The target was the Rho-binding antiterminator from Pseudoalteromonas, or possibly one domain of it: MAKLISCGLYDYFEIVCMRNSEVVVSLKNKQQFSGTAKALIHENGTEFLSLMQSDQTLVNINLTDVTILSACNNAIEHHNFSVSLI

The starting nanobody, numbered sequentially along the chain, was: QVQLQESGGGLVQAGGSLRLSCAASGRTSSIRAMGWFRQAPGKEREFVAAISWRSGFTYDADSVKGRFAISRDNAKNTVYLQMNSLKPEDTAVYYCAALTRYINVEESELYKYWGQGTQVTVSS

In silico complex, binder last:
């Protein structure tokens, strides 16, 4: 849920969507997704990251499930980062 | 349901400065980011800069980095584009636009609301 994420950490999700960054997202259940960060979606009080995978499928990831957000393989060096959300 | 109005365009000599303003009115609570695009005659519309409404993070096109600065005044629902060290190549109609989602700022087709544009002309 969005209120369980600090404002500073929420900024990273915003940034990757607005830059259309390539990301790797690790979840609490140990699943990992990779692809292009497309948008933040707000639905019924819950925030999701919409991520386009290499096979052209979209996955919507609840922000409160994320343990690590990594922006990688982006041409601009400082656009690449890794941040722990727990 | 959101109206955008640009102001501040005009004629300026190369090396000069201009400041553009864009005031938003209407259902401004739906705005997530504001940006500037420009279009020169015979060219496609080009991303210039954007600013997040929530965080204030700015995003600049490489062609204007270091010369232009976008800023906001949330109390006035207004964004500004400070344009310094202007070149004849900066001559274009400048458009203000608004996003209603946190999404890629560089793609003009993702912006839901647009202003009418303001002409900037840089003479040599």
């Amino acid at each position: 849920m969005a209120k369980l994420i600090s404002c500073g950490l929420y900024d990273y999700f915003e940034i990757v969507c607005m830059r259309n960054s390539e990301v790797v997202v690790s979840l609490k259940n140990k699943q990992q997704f990779s692809g292009t960060a497309k948008a933040l979606i707000h639905e019924n009080g819950t925030e999701f990251l919409s991520l386009m995978q290499s096979d052209q499928t979209l996955v919507n990831i609840n922000l409160t499930d994320v343990t690590i957000l990594s922006a990688c393989n982006n041409a601009i060096e400082h656009h690449n980062f890794s941040v722990s959300l727990i | 349901q959101v109206q955008l109005q640009e102001s501040g365009g005009g004629l300026v000599q190369a090396g000069g400065s201009l400041r553009l303003s864009c005031a938003a009115s209407g259902r401004t609570s739906s705005i997530r980011a504001m940006g500037w695009f420009r279009q020169a005659p015979g060219k496609e519309r080009e991303f210039v800069a954007a600013i997040s409404w929530r965080s204030g993070f700015t995003y600049d096109a490489d062609s204007v980095k270091g010369r232009f600065a976008i800023s906001r005044d949330n109390a006035k629902n207004t964004v500004y584009l400070q344009m310094n060290s202007l070149k004849p190549e900066d001559t274009a109609v400048y458009y203000c636009a608004a996003l209603t989602r946190y999404i890629n700022v560089e793609e003009s087709e993702l912006y839901k609301y647009w202003g009418q544009g303001t002409q900037v002309t840089v003479s040599s």

All structures and binding effects described here were computed, and none was tested experimentally.

## Candidate 1: F57Y

For the F57Y variant, predicted binding to the target was about unchanged. F57, in the binder's CDR2, rested against target I15. Tyrosine kept that contact and also reached target R19, adding packing and a hydrogen bond. The extra interactions brought no clear benefit, so the starting sequence remained the current lead.

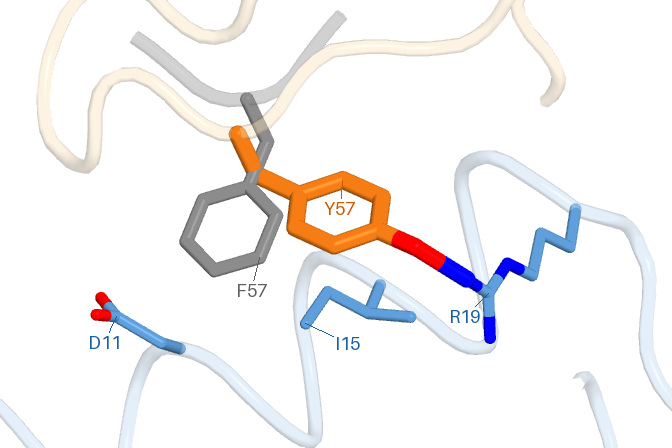
F57Y is shown with the old side chain in gray, the new one in orange, and target D11, I15 and R19 in blue. Throughout, dashed lines are the polar contacts of just the one model drawn; a bond that most other predictions lack is treated as absent in the text.

## Candidate 2: V105A

The predicted effect of V105A on binding, judged against the current lead, was an improvement. V105, in CDR3, lay against target M18 and shared a backbone hydrogen bond with it. Alanine kept the packing, although the bond was absent from this model. A smaller, unbranched side chain may have fitted more easily, but the contacts did not explain the gain. V105A was carried forward.

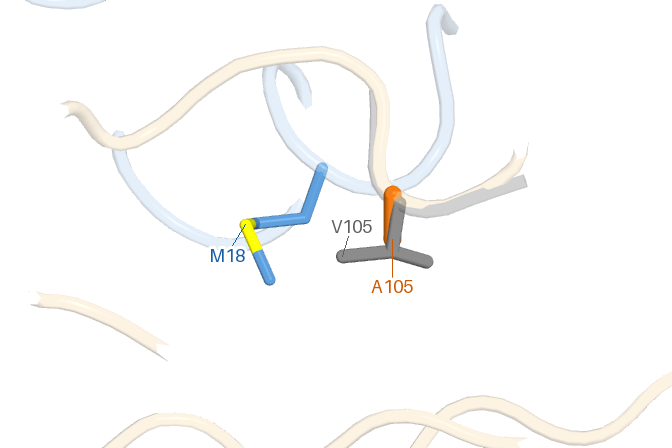
V105A is shown beside target M18.

## Candidate 3: Y59K and Y102R

Against the target, the Y59K/Y102R form was predicted to perform far worse than the current lead. In the lead, Y59 of CDR2 sat against target M18 and R19, while Y102 of CDR3 only brushed target A39 and L40. The variant could not be placed reliably, leaving no new contacts to interpret. Trading two aromatic rings for flexible positive side chains may have suited this partly nonpolar surface poorly, but neither mutation could be blamed individually. Both were dropped.

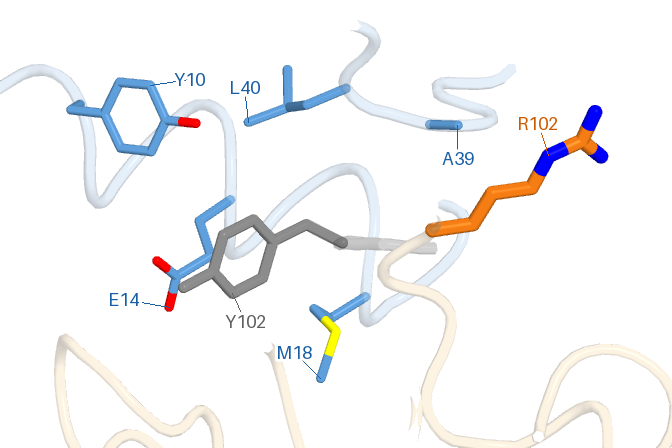
Y102R is overlaid on the earlier design's pose, near target Y10, E14, M18, A39 and L40.

## Candidate 4: R101I and I103Q

R101I and I103Q were evaluated together for their effect on binding, and the prediction was favorable. In CDR3, R101 had grazed target L40 and I41, and isoleucine stayed similarly peripheral, by A39 and L40. I103 had lightly touched target C17, M18, K38 and A39, whereas glutamine settled against A39.

Between the two mutations, binder Y102 gained a hydrogen bond to target E14. The loop may therefore have seated better as a whole, though the credit could not be divided. Both mutations joined V105A in the current lead.

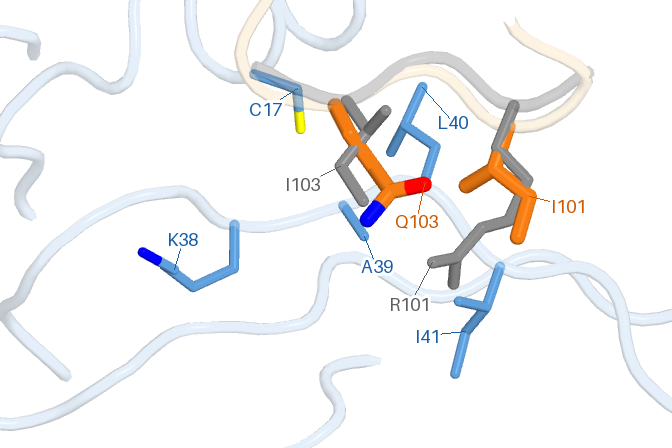
R101I and I103Q appear with target C17, K38, A39, L40 and I41.

## Candidate 5: S52G

With S52G, binding was expected to stay about the same. Removing this CDR2 side chain cost its hydrogen bond to target E14. Binder Y102 also lost its bond to E14, and binder R54 and F57 came away from target Y10 and M18, respectively. New packing of binder L99 against M18 may have partly compensated. The serine appeared dispensable, but the lead was unchanged.

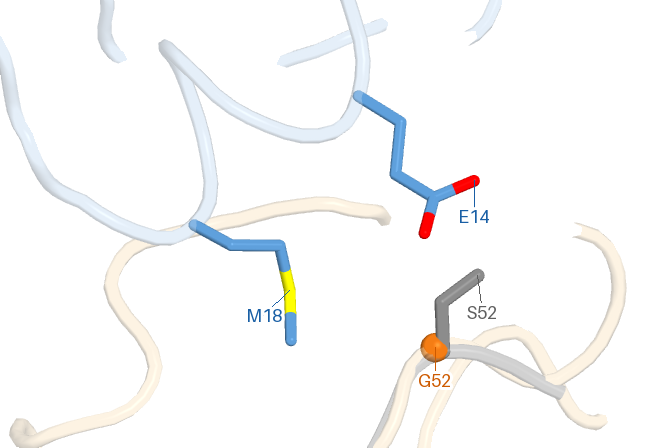
S52G is shown near target E14 and M18.

## Candidate 6: S55P and Y102H

The computed effect of S55P with Y102H, relative to the current lead, was a large reduction in binding. Histidine reproduced the tyrosine's contacts with target E14, M18 and L40. In CDR2, however, S55 had hydrogen-bonded to E14, and proline made no lasting contact. Binder R54 also lost its salt bridge to E14, and binder F57 left target M18 and R19.

Proline restricts the backbone and cannot donate a hydrogen bond, so it may have distorted CDR2, although this pair alone could not establish that. Neither mutation was kept.

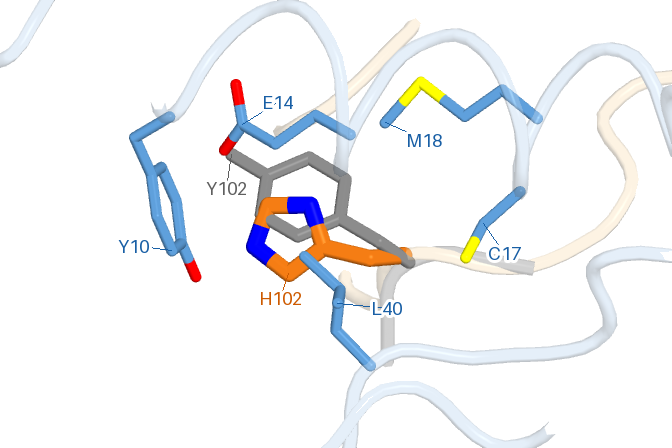
Y102H appears among target Y10, E14, C17, M18 and L40.

## Candidate 7: I51L and A105E

The I51L/A105E form was predicted to bind worse than the current lead. I51, in CDR2, had only skimmed target M18, and leucine had no consistent contact. In this lead, binder A105 had both packing and a backbone hydrogen bond with M18, and glutamate preserved them.

Nearby, binder R54 traded its salt bridge with target D11 for one with E47, while binder S55 moved against D11. Binder F57 and Y102 lost their packing on M18 as L99 gained it. A charge beside the nonpolar methionine may have unsettled this cluster, but I51L could also have contributed. The pair was discarded.

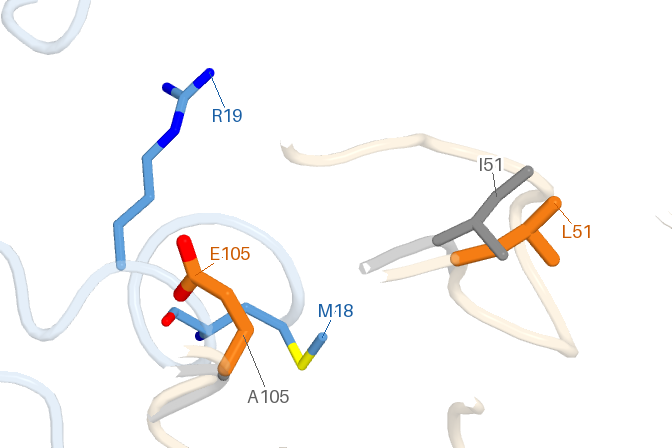
A105E and I51L are shown with target M18 and R19.

## Candidate 8: A50M

A50M was assessed for its effect on binding, and the computed call was unfavorable. The small CDR2 alanine had hardly reached target M18. Methionine packed against it, but binder A33, in CDR1, lost its own contact with M18. The longer side chain probably crowded an already occupied space, and alanine stayed.

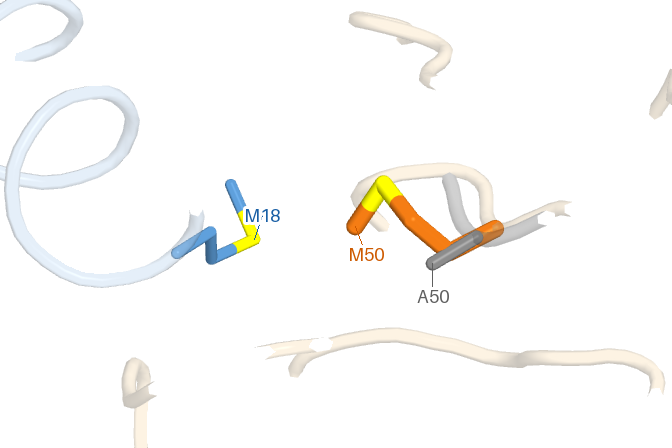
A50M is shown next to target M18.

## Candidate 9: R54K

For the R54K variant, modeled binding held roughly steady. R54, in CDR2, lay against target Y10 and formed salt bridges with D11 and E14, whereas lysine only grazed the two acids. Binder Y102 lost its hydrogen bond to E14, and binder S55 gained packing on D11. Keeping a positive charge near the acidic patch may have been enough. With no gain, the lead retained arginine.

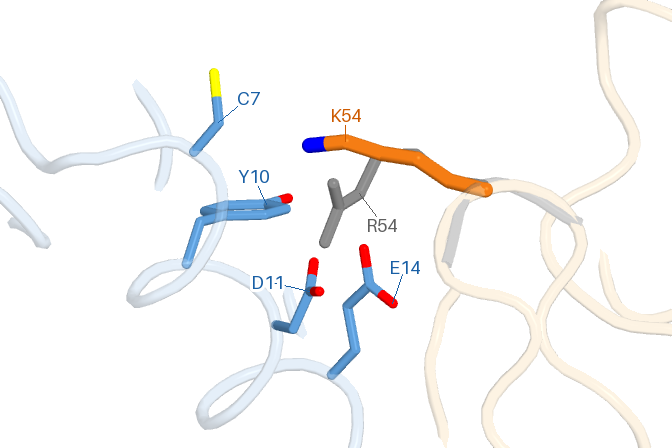
R54K appears with target C7, Y10, D11 and E14.

## Candidate 10: I101V and Y102R

Judged against the current lead, the predicted effect of I101V with Y102R was a large loss of binding. Binder position 101 remained marginal, shifting from target A39 and L40 to M18. Arginine kept the tyrosine's packing and its backbone bond to target L40. It lacked the hydrogen bond to target E14, but added one to Y10 and a salt bridge to E47.

Meanwhile, binder R54 lost its bridge to E14, and binder F57 lost target M18 and R19. Arginine's new partners may have come at the expense of CDR2, though its effect was not isolated. Neither mutation was retained.

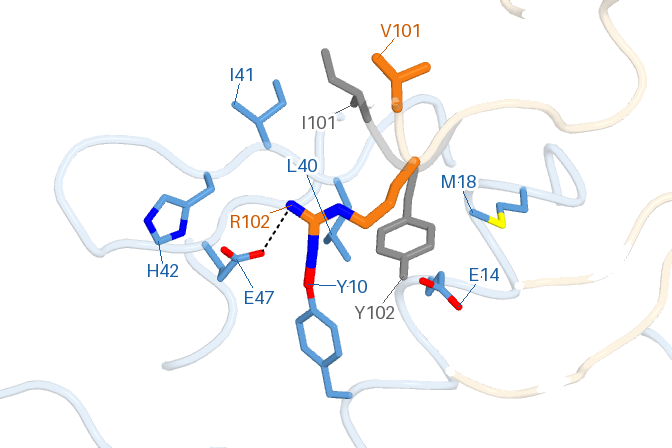
Y102R and I101V are shown with target residues including Y10, E14, M18, L40 and E47.

## Candidate 11: R54K and I101M

Against the target, the R54K/I101M form was expected to perform on a par with the current lead. This time lysine kept the salt bridges to target D11 and E14, though not the packing on Y10. Methionine, like isoleucine, only brushed the target strand around A39 and L40. Binder S55 again gained contact with D11, and binder Y102 lost its bond to E14. Both mutated positions seemed to tolerate similar chemistry, and the lead stood.

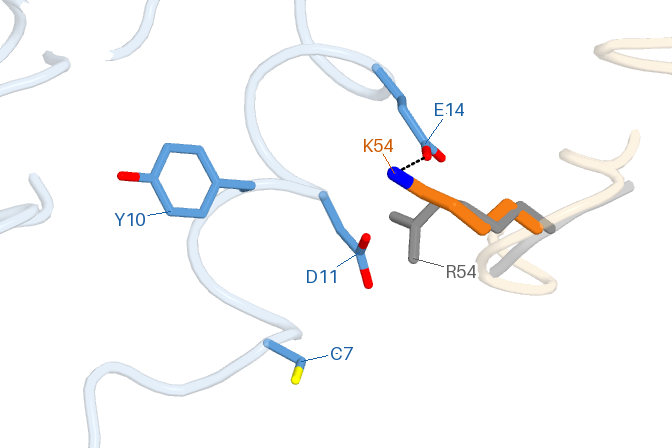
R54K is shown beside target C7, Y10, D11 and E14.

## Candidate 12: N104L

N104L was evaluated for binding, and the prediction was unfavorable. N104, in CDR3, made a backbone hydrogen bond with target C17 and rested against N20. Leucine did both, and binder S55 gained packing on target D11, so the contacts did not explain the decline. A small polar amide may simply have been a better neighbor for N20 than a hydrocarbon. Asparagine was kept.

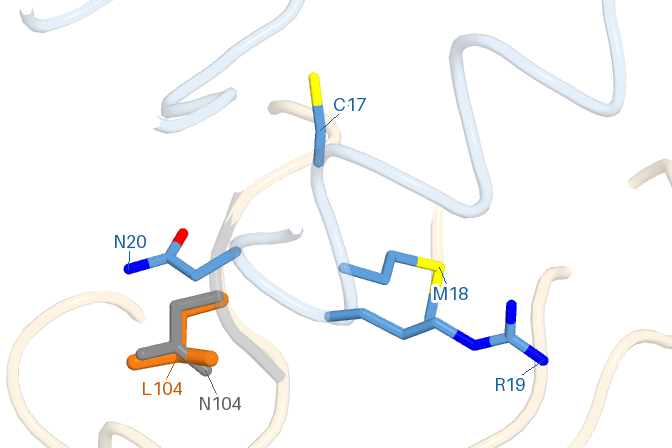
N104L appears with target C17, M18, R19 and N20.

## Candidate 13: S52R and Y102D

For the S52R/Y102D variant, predicted binding deteriorated sharply. Both original residues had hydrogen-bonded to target E14, and the tyrosine had also covered target M18 and L40. No dependable pose emerged for the variant. Arginine may have been too bulky at 52, or aspartate may have been repelled by E14 while offering little packing. Both were rejected.

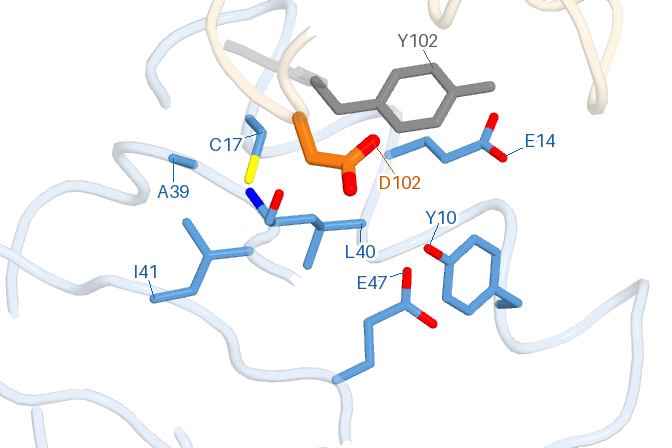
Y102D is overlaid on the earlier design's pose, with target residues including Y10, E14, L40 and E47.

## Candidate 14: S52N and Y59F

The modeled effect of S52N with Y59F on binding was neutral. Asparagine preserved the serine's hydrogen bond to target E14 and added packing on M18. Binder Y59 had only skirted target M18, R19 and H79 in this lead, while phenylalanine sat more closely against M18 and R19.

These gains may have been offset elsewhere in CDR2, where R54 left target Y10, S55 lost its bond to E14, and F57 lost M18. The current lead did not change.

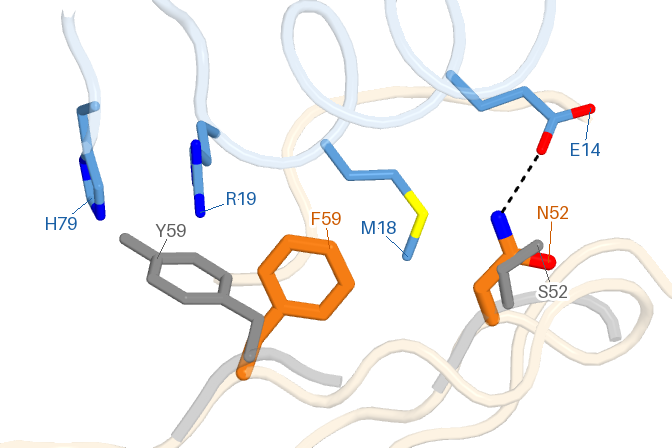
Y59F and S52N are shown with target E14, M18, R19 and H79.

## Candidate 15: Y59E

The Y59E form was predicted to bind about as well as the current lead. Like tyrosine, glutamate made only glancing contact with target M18 and R19, and it formed no salt bridge with the arginine. Binder S52 and S55 gained packing on target M18 and D11, respectively. Position 59 seemed too peripheral for its chemistry to matter much here, and tyrosine remained.

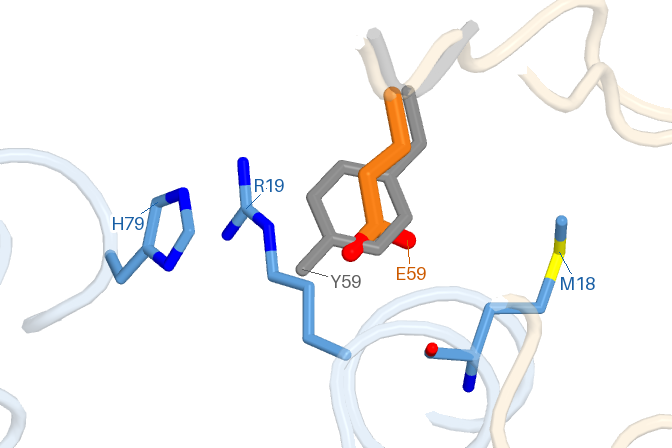
Y59E appears near target M18, R19 and H79.

## Candidate 16: F57Q and N104V

F57Q and N104V were assessed together, and the binding prediction was strongly unfavorable. Binder F57 had spanned target I15, M18 and R19, while binder N104 had met target C17 and N20. The variant's placement was too uncertain to assign contacts. Losing an aromatic surface in CDR2 and a polar side chain in CDR3 could each have hurt, but their shares were unknown. Neither mutation went forward.

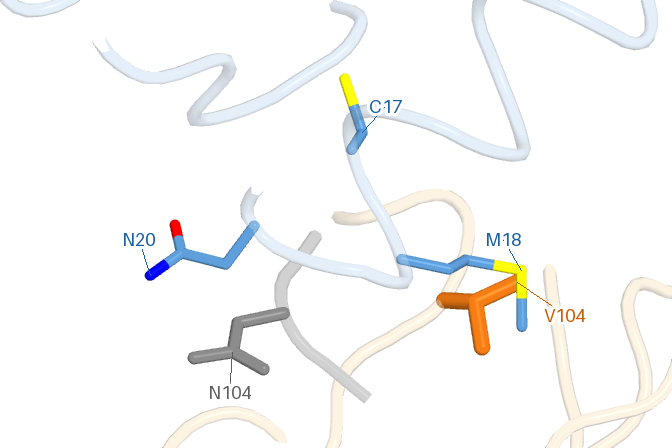
N104V is overlaid on the earlier design's pose, beside target C17, M18 and N20.

## Candidate 17: Y102V

With Y102V, computed binding was essentially unchanged. Valine gave up the tyrosine's hydrogen bond to target E14 and its packing on M18. It still lay against target E14 and L40 and kept the backbone bond to L40, while binder S55 gained contact with target D11. This suggested that backbone pairing and modest packing sufficed without an aromatic ring. The current lead kept tyrosine.

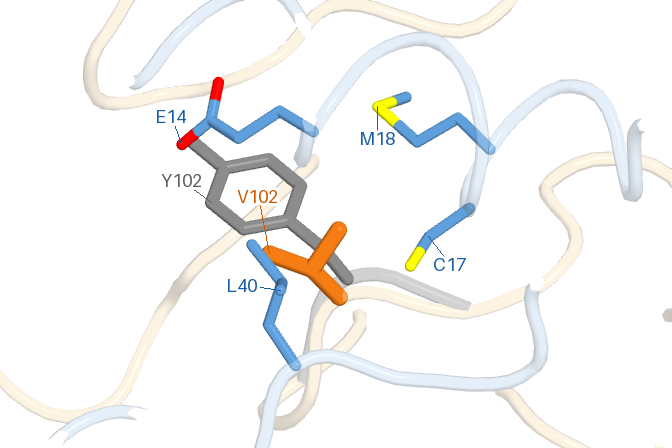
Y102V is shown with target E14, C17, M18 and L40.

## Candidate 18: Y102H

The predicted effect of Y102H alone, judged against the current lead, was neutral. Histidine retained packing on target E14 and M18 and the backbone bond to L40, but lost the E14 hydrogen bond and L40 packing. Binder S52 also lost its bond to E14, and binder L99 replaced F57 against M18.

The mutation was not adopted, but its tolerance pointed to S55P, alone or in combination, as the likely problem in candidate 6.

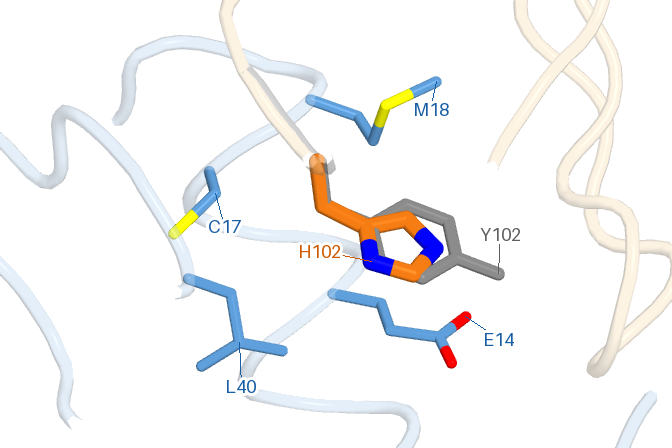
Y102H appears with target E14, C17, M18 and L40.

## What the predictions favored

The best design was candidate 4, carrying R101I, I103Q and V105A, all in CDR3. It was predicted to bind far better than the starting nanobody, and its interface was modeled with confidence.

Its sequence was: QVQLQESGGGLVQAGGSLRLSCAASGRTSSIRAMGWFRQAPGKEREFVAAISWRSGFTYDADSVKGRFAISRDNAKNTVYLQMNSLKPEDTAVYYCAALTIYQNAEESELYKYWGQGTQVTVSS

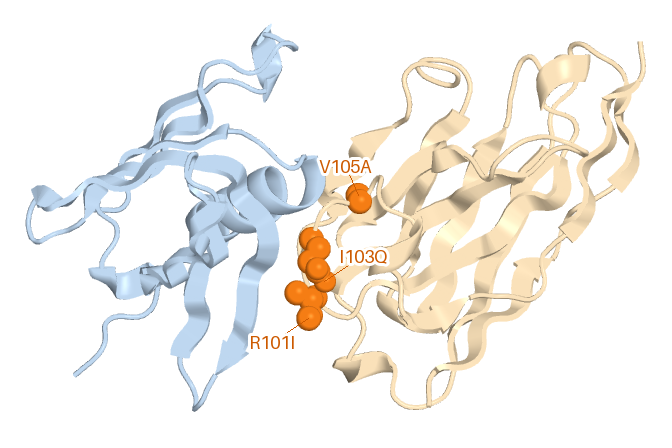
The whole final complex is shown with the target in pale blue, the binder in pale orange, and side chains that differ from the start as orange spheres.

The predictions favored a binder that matched both the acidic and nonpolar parts of the target's helix. Target D11 and E14 were met by a positive residue at binder position 54, either arginine or lysine, and E14 also by serines at 52 and 55, of which S52 was replaceable. Target M18 was surrounded by binder A33, F57, Y102 and A105, with F57 extending to target I15 and R19. Small residues suited this space, since alanine did better than methionine at 50 and valine at 105.

In CDR3, the favored arrangement paired the backbone of binder positions 102, 104 and 105 with target L40, C17 and M18, respectively. Position 102 accepted tyrosine, histidine or valine, I101 and Q103 helped as a pair, and position 104 did best with its polar asparagine.

The predictions argued against extra bulk at binder position 50 and a hydrophobic residue at 104. With less certainty, because these came only in pairs, they also argued against arginine or aspartate at 102, proline at 55, glutamine at 57 and glutamate at 105.